The target is a DUF86 domain-containing protein from the DPANN group.

Target sequence: MKKSSLFDDLHRYLADLDEMLPEEDEFLASKMNQYSVSMVMMNIINTCIDIAHEIIARKKLGYPGTYREAFTLLAKNKIISVPLSKKMMALVGLRNILAHEYGEVNLELLYEQASDLLFINDYIKSAAALSQKVFS

Starting binder sequence: NERIVRDAGWVAERYDDEELRAAYERFARANAALEEAGEEDEREARREWRQALFPLFVELEINADKLRRAGADPELREAMLETVEEIARVLRQ

In silico complex, binder last:
């Protein structure tokens, strides 16, 4: 079997989330679903960060000192728009909340973030196009 | 609630950043609306309150990091970080 790319992993996690995320009332009533969504959200966010770090390293764009700085560097180099970089940095904020004490988080906040990830498709498009061009 | 409004307001008054100020003002309005909401409207008012609170949290984190990188204004940076932690505790509930 071929080793999956970061983009393949991200697509798979997004598909998993879409499949597992029910209506809000059902989500709020199921601890098992809440844990699963939290885990997949962490995987999505970490994979987005890993993609940013790979681009920065391959393009020699600098040395980000924080996860948020990675997205700032992508925006400064016009790889993603400033509005998109802000959305990516907000995901880092959510990651910081989720990473504390077994991923405790306000469940309505988690649901709202998990149901509003279409902007990651724009991130994938920009990052993937650039990754292919690096080879050329 | 009142502590977050006070502490974030102290920061917004002393730090010249348009996005942070806009996030604070949106949160302060949503907080006032929640305080005035009747029993019938409380759930929706609380949802809007939380929706304003998370962007404020993000802006405070971003700007505390900017001050850290600049090596500037440790008192203001500390206030931002304390407010961030206070908000994080609420956002975990």

All structures and binding effects described here were computed, and none was measured.

The first trial put tyrosine in place of the binder's Phe54, methionine in place of Val58 and leucine in place of Glu59. The variant was predicted to fall far short of the reference, the best design so far and at this point the starting one. Phe54, on the binder's third helix, had rested against target Ala90, Gly93, Leu94, Ile97, Leu109 and Gln113. Val58 had touched target Ala90, and Glu59 had formed a salt bridge with target Lys86. The variant had no reliable placement, so the harm could not be apportioned.

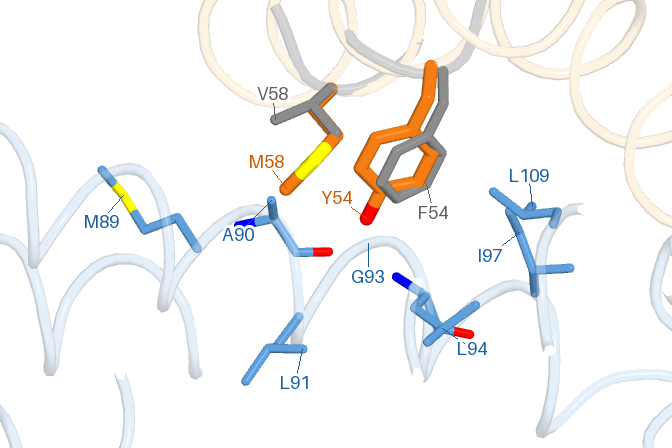
Tyr54 and Met58 overlaid on the reference pose near target Ala90, Leu94 and Ile97, with old side chains gray, new ones orange and target residues blue. Here and below, any dashes link polar atoms that lie close in one sampled model; some don't hold up in repeat predictions, and the text doesn't count them.

With glutamine in place of Glu19, the next variant was predicted to bind much more weakly than the reference. Glu19, on the second helix, had also paired with target Lys86. Glutamine keeps the size but removes the charge, and the loss of a dependable pose suggested that the charge mattered.

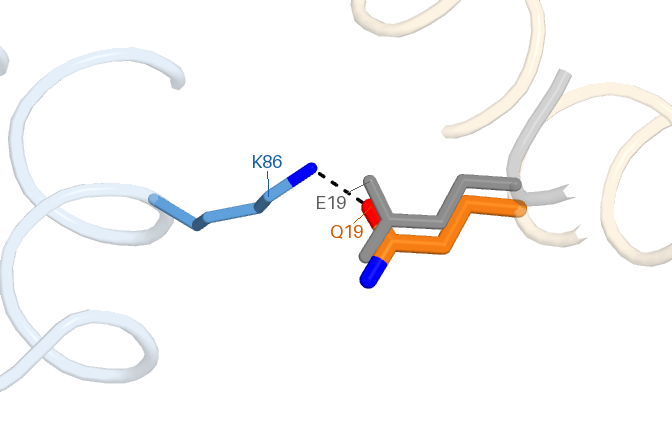
Glutamine in place of Glu19, with target Lys86.

Tyrosine in place of Glu61 sharply reduced predicted engagement of the target. The glutamate had lain against target Arg68, forming a salt bridge with it and a hydrogen bond with target Asn96. A bulky, neutral ring may have suited this polar spot poorly, although the modelled complex was too uncertain to show how.

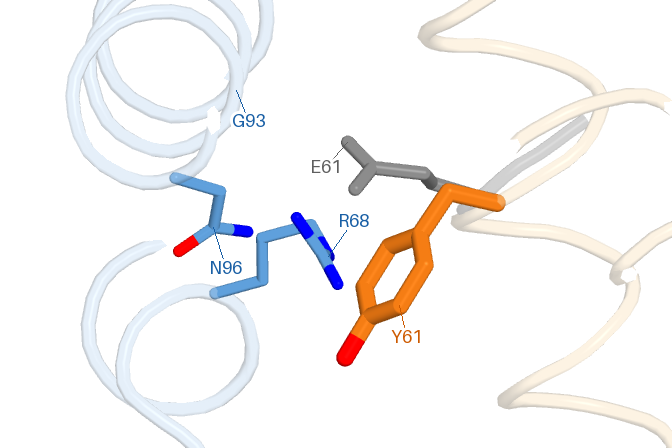
Tyr61 overlaid on the reference pose near target Arg68 and Asn96.

The fourth trial assessed tyrosine in place of both Phe54 and Arg92, with threonine in place of Val58. This binder was predicted to underperform the reference by a wide margin. Arg92, on the fourth helix, had leaned on target His100 and Glu104, while the other replacements added hydroxyl groups to a largely nonpolar contact. No clear binding mode emerged to separate these effects.

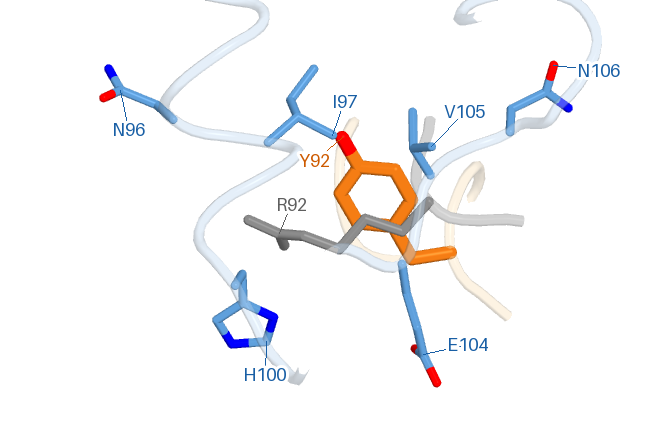
Tyr92 overlaid on the reference pose near target His100 and Glu104.

A variant with phenylalanine in place of Arg47, asparagine in place of Arg50 and serine in place of Asp65 was expected to bind far less tightly. Arg47 had bridged to target Glu24 and Glu112, and Arg50 to target Glu108 and Glu112. Losing both positive charges at this acidic patch may have outweighed any relief from removing Asp65, which sat near the like-charged target Glu69. The variant's position remained unresolved.

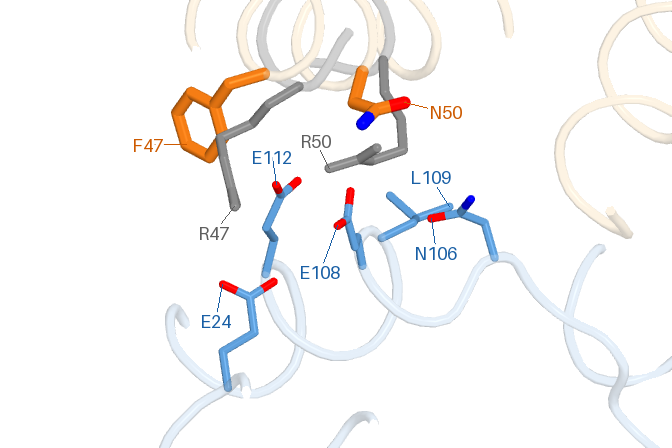
Phe47 and Asn50 overlaid on the reference pose near target Glu24, Glu108 and Glu112.

Methionine in place of Gln51, valine in place of Leu91 and phenylalanine in place of Arg92 together lowered predicted engagement greatly. Gln51 had only grazed target Glu112, but the binder's Leu91 had nestled against target Ile97 and Leu109 and shared a backbone hydrogen bond with target Asn106. The shorter valine might not reach as far, though without a trustworthy pose the other replacements remained equally suspect.

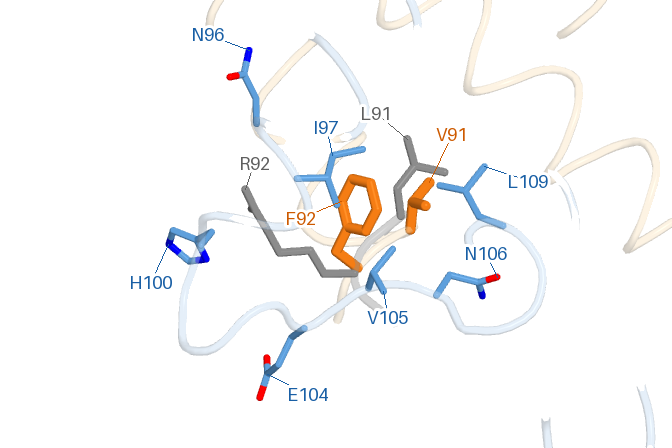
Val91 and Phe92 overlaid on the reference pose near target Ile97, His100 and Leu109.

The seventh trial tested tyrosine in place of Phe57, leucine in place of Glu59 and lysine in place of Ala79. Its predicted performance was far below that of the reference. Phe57 had covered target Gly93 and Ile97, whereas Ala79 had no lasting contact. Leucine again removed a partner of target Lys86, one possible reason why the variant found no convincing fit.

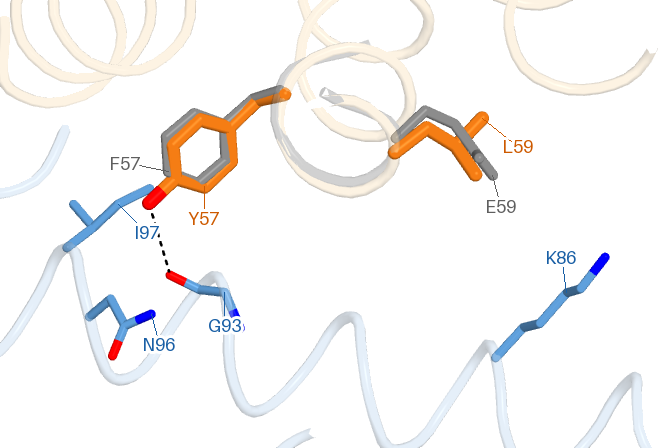
Tyr57 and Leu59, with target Lys86, Gly93 and Ile97.

With lysine in place of Arg50, proline in place of Phe57 and glutamine in place of Arg69, binding was predicted to be much weaker. Lysine retained the charge facing target Glu108 and Glu112, while glutamine gave up a salt bridge to target Glu69. Proline both removed an aromatic contact and risked distorting the third helix, making it a plausible but unproven cause of the poorly defined complex.

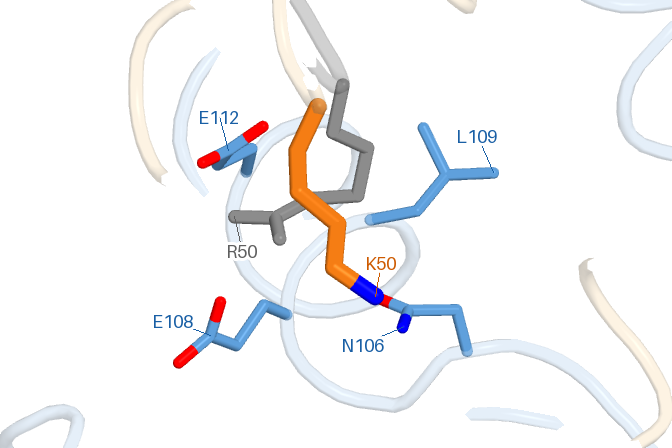
Lys50 overlaid on the reference pose near target Glu108 and Glu112.

Tyrosine in place of Phe54, now on its own, caused a large drop in predicted engagement. A single added hydroxyl left the binder without a credible pose. The site around target Leu94, Ile97 and Leu109 probably offered it too little room or no hydrogen-bond partner, and this replacement could have sufficed to spoil the first and fourth trials.

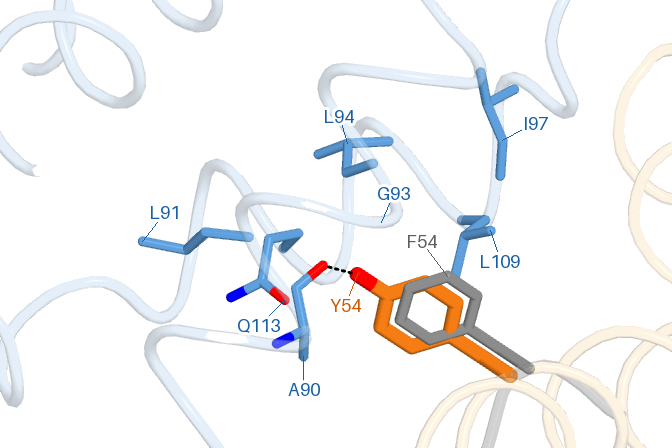
Tyrosine in place of Phe54, with target Ala90, Leu94, Ile97 and Leu109.

The tenth trial assessed arginine in place of Glu59, proline in place of Glu61 and leucine in place of Asp65. The binder was predicted to do far worse than the reference. Position 59 now carried the same charge as target Lys86, and proline removed the salt bridge to target Arg68 while probably straining the helix. Either could explain why no firm placement was found.

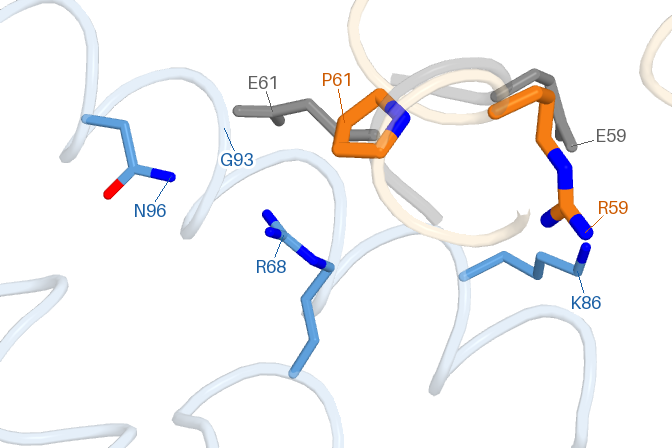
Arg59 and Pro61 overlaid on the reference pose near target Lys86, Arg68 and Asn96.

With alanine in place of Arg69, the variant was predicted to bind much more tightly, and it became the reference. The arginine had lain against target Glu69 in a salt bridge, whereas alanine made no persistent contact. Elsewhere, the binder's Asp65 gained a hydrogen bond to target Thr66 and a salt bridge to target Arg68, Gln51 gained a hydrogen bond to target Glu112, and Phe54 lost touch with target Gly93. Removing the long side chain may have freed Asp65, one helical turn away, to engage the target. An apparently favorable ion pair had thus been dispensable.

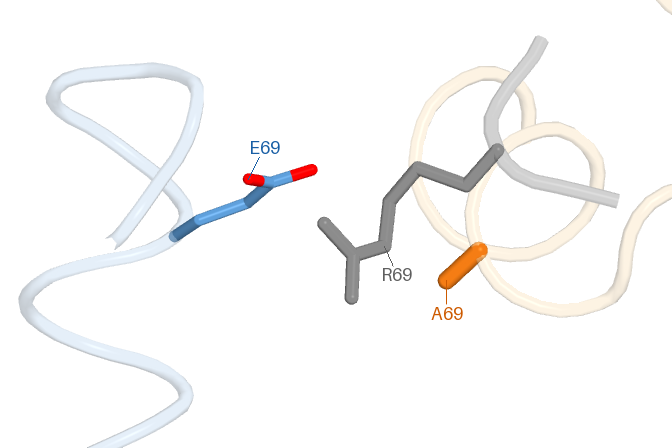
Alanine in place of Arg69, with target Glu69.

Tyrosine in place of Phe57, arginine in place of Ala69 and phenylalanine in place of Leu91 left predicted engagement far below that of the new reference. Tyr57 kept the ring's contacts and added a hydrogen bond to the backbone of target Gly93. Phe91 kept the leucine's contacts and also pressed on target Asn106. However, Arg50 lost its contact with target Asn106 and its salt bridge to Glu108, and Glu61 lost its hydrogen bond to target Asn96. The restored Arg69 touched target Glu69 without a salt bridge. Undoing the previous replacement probably contributed, and the larger Phe91 may have displaced Arg50.

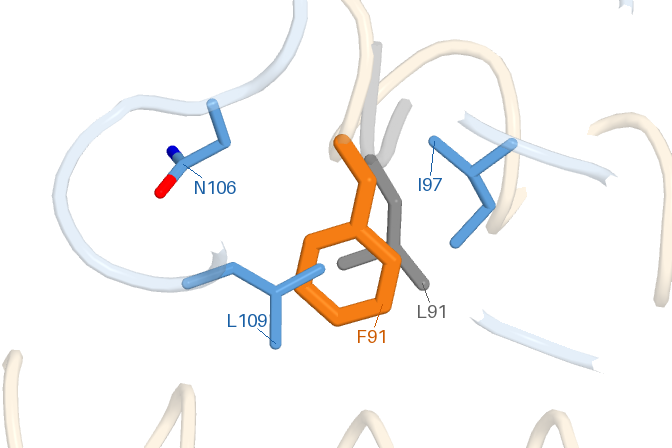
Phenylalanine in place of Leu91, with target Ile97, Asn106 and Leu109.

The thirteenth trial tested glutamate in place of Arg50, leucine in place of Asp65 and glutamine in place of Arg92. The variant was predicted to trail the reference badly. Glu50 brought a negative charge to the acidic patch, and leucine could not keep the new polar contacts of Asp65. In the reference, Arg92 also hydrogen-bonded to the backbone of target Asn96 and Ile97, which glutamine might not reach. The complex was too uncertain to rank these liabilities.

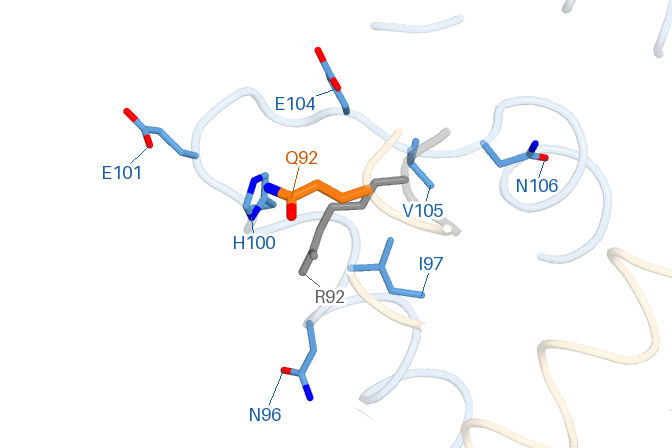
Gln92 overlaid on the reference pose near target Asn96, Ile97 and His100.

With glycine in place of Glu61 as the only change, predicted binding was much weaker and no pose could be trusted. Glycine removed the side chain that held target Arg68 and Asn96, and it also tends to loosen helices. In this setting, nothing appeared to compensate.

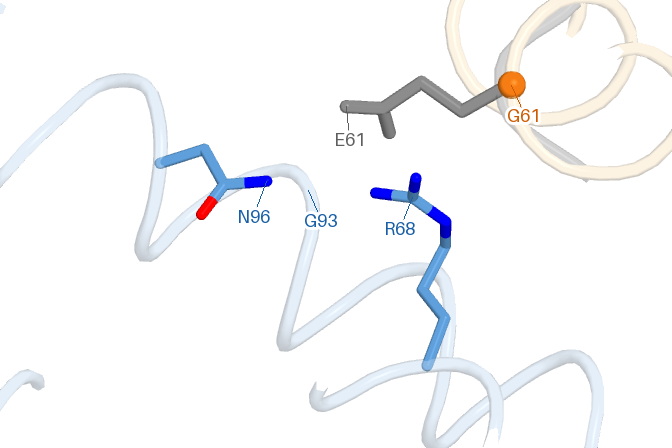
Gly61 overlaid on the reference pose near target Arg68 and Asn96.

Aspartate in place of Glu19, tyrosine in place of Asp65 and threonine in place of Gln93 markedly reduced predicted engagement. Aspartate kept the charge but shortened the reach toward target Lys86, and tyrosine gave up the salt bridge to target Arg68. The terminal Gln93 had merely brushed target Asn106, so the other replacements seemed likelier causes, though the variant's contacts could not be established.

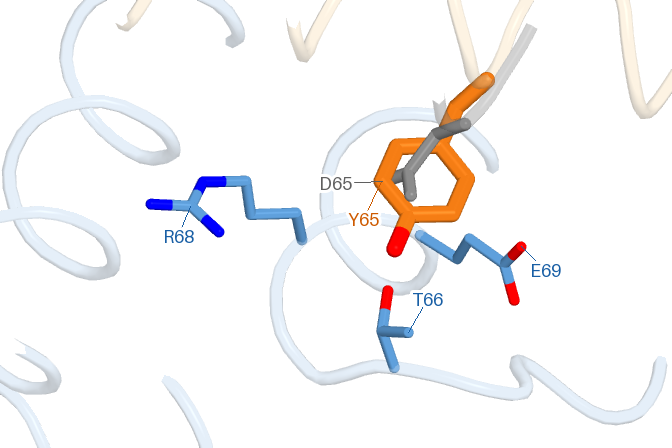
Tyrosine in place of Asp65, with target Thr66, Arg68 and Glu69.

The sixteenth trial assessed tryptophan in place of Glu19, tyrosine in place of Glu61 and glutamate in place of Leu91. The binder was predicted to underperform the reference severely, and it lacked a well-defined pose. Salt bridges to target Lys86 and Arg68 were forfeited, and a charge was introduced where leucine had met the nonpolar target Ile97 and Leu109. Each could have been costly.

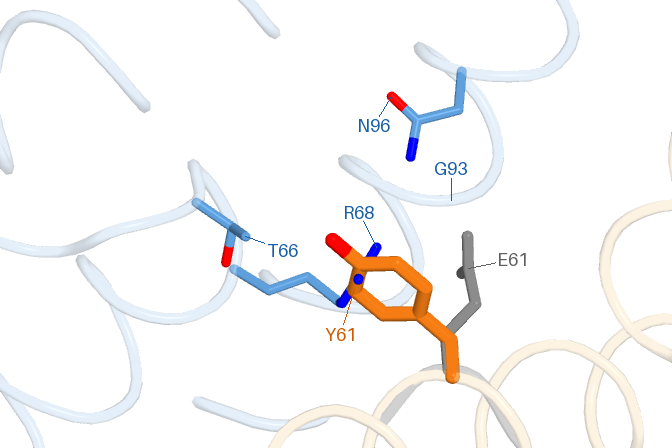
Tyr61 overlaid on the reference pose near target Thr66, Arg68 and Asn96.

A variant with tryptophan in place of both Glu19 and Phe54, and alanine in place of the binder's Arg68, was expected to bind far more weakly. It gave up the salt bridges from Glu19 to target Lys86 and from Arg68 to target Glu69. Tryptophan may also have crowded a site that had not accepted tyrosine, but there was no reliable structure to confirm this.

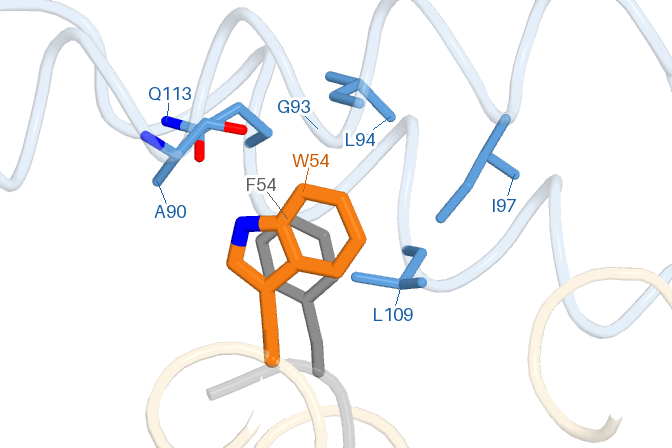
Tryptophan in place of Phe54, with target Leu94, Ile97 and Leu109.

Serine in place of Asn1, tyrosine in place of Phe57 and glycine in place of Glu61 improved predicted engagement, and this variant became the reference. Position 1 made no stable contact before or after. Tyr57 again lay on target Gly93 and Ile97 and hydrogen-bonded to the Gly93 backbone. Gly61 replaced the glutamate's contacts with a backbone hydrogen bond to target Arg68, while the binder's Lys66 came near the like-charged target Lys86. Glycine alone had fared badly, as had tyrosine in combinations that retained Glu61. Perhaps glycine made room for the tyrosine a turn away, whose hydrogen bond repaid the loss, but no trial separated this pair from Ser1.

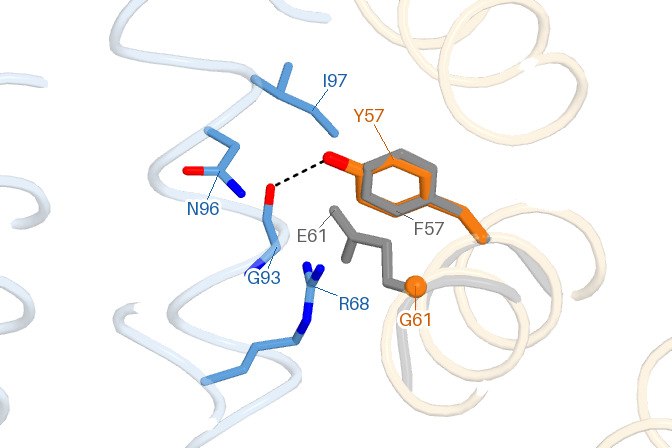
Tyr57 and Gly61, with target Arg68, Gly93, Asn96 and Ile97.

This last variant, carrying Ser1, Tyr57, Gly61 and Ala69, was the best overall. It had a confidently modelled interface and was predicted to bind far better than the starting design.

Final binder sequence: SERIVRDAGWVAERYDDEELRAAYERFARANAALEEAGEEDEREARREWRQALFPLYVELGINADKLRAAGADPELREAMLETVEEIARVLRQ

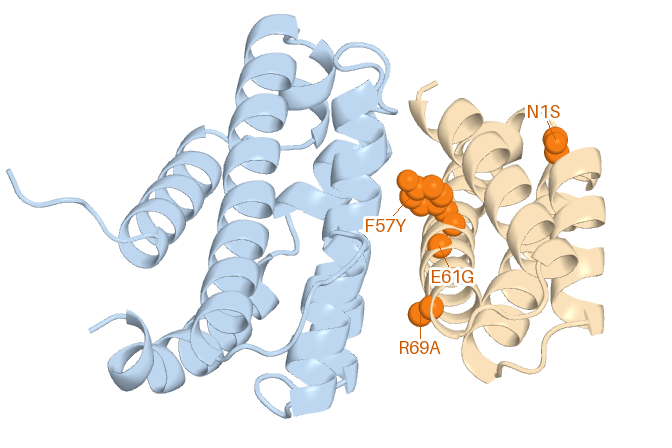
The final complex, with the target pale blue, the binder pale orange and the side chains that differ from the start as orange spheres.

The predictions favored a nonpolar center on the binder's third and fourth helices. Phe54 covered target Ala90, Leu94, Ile97 and Leu109, supported by Leu91, with Val58 on target Ala90 and Ile62 on target Met89. Position 57 suited an aromatic ring over target Gly93 and Ile97, with tyrosine favored only in the design that also carried Gly61 and Ser1.

Around this center, the favored designs matched the target's charges. Arg47 and Arg50 faced target Glu24, Glu108 and Glu112; Glu19 and Glu59 faced target Lys86; Asp65 met target Thr66 and Arg68; and the binder's Arg68 paired with target Glu69. Arg92 reached target His100 and the backbone of Ile97. Among these, only Glu19 was tested alone, so the case for the rest is less direct. At position 69, alanine was preferred to arginine despite the lost salt bridge.

The predictions argued against tyrosine at 54, loss of the charge at 19, and tyrosine or glycine as a lone change at 61. Less certainly, they also disfavored tryptophan at 54, proline within the third helix, a charge at 91 and reversed charges at 50 or 59.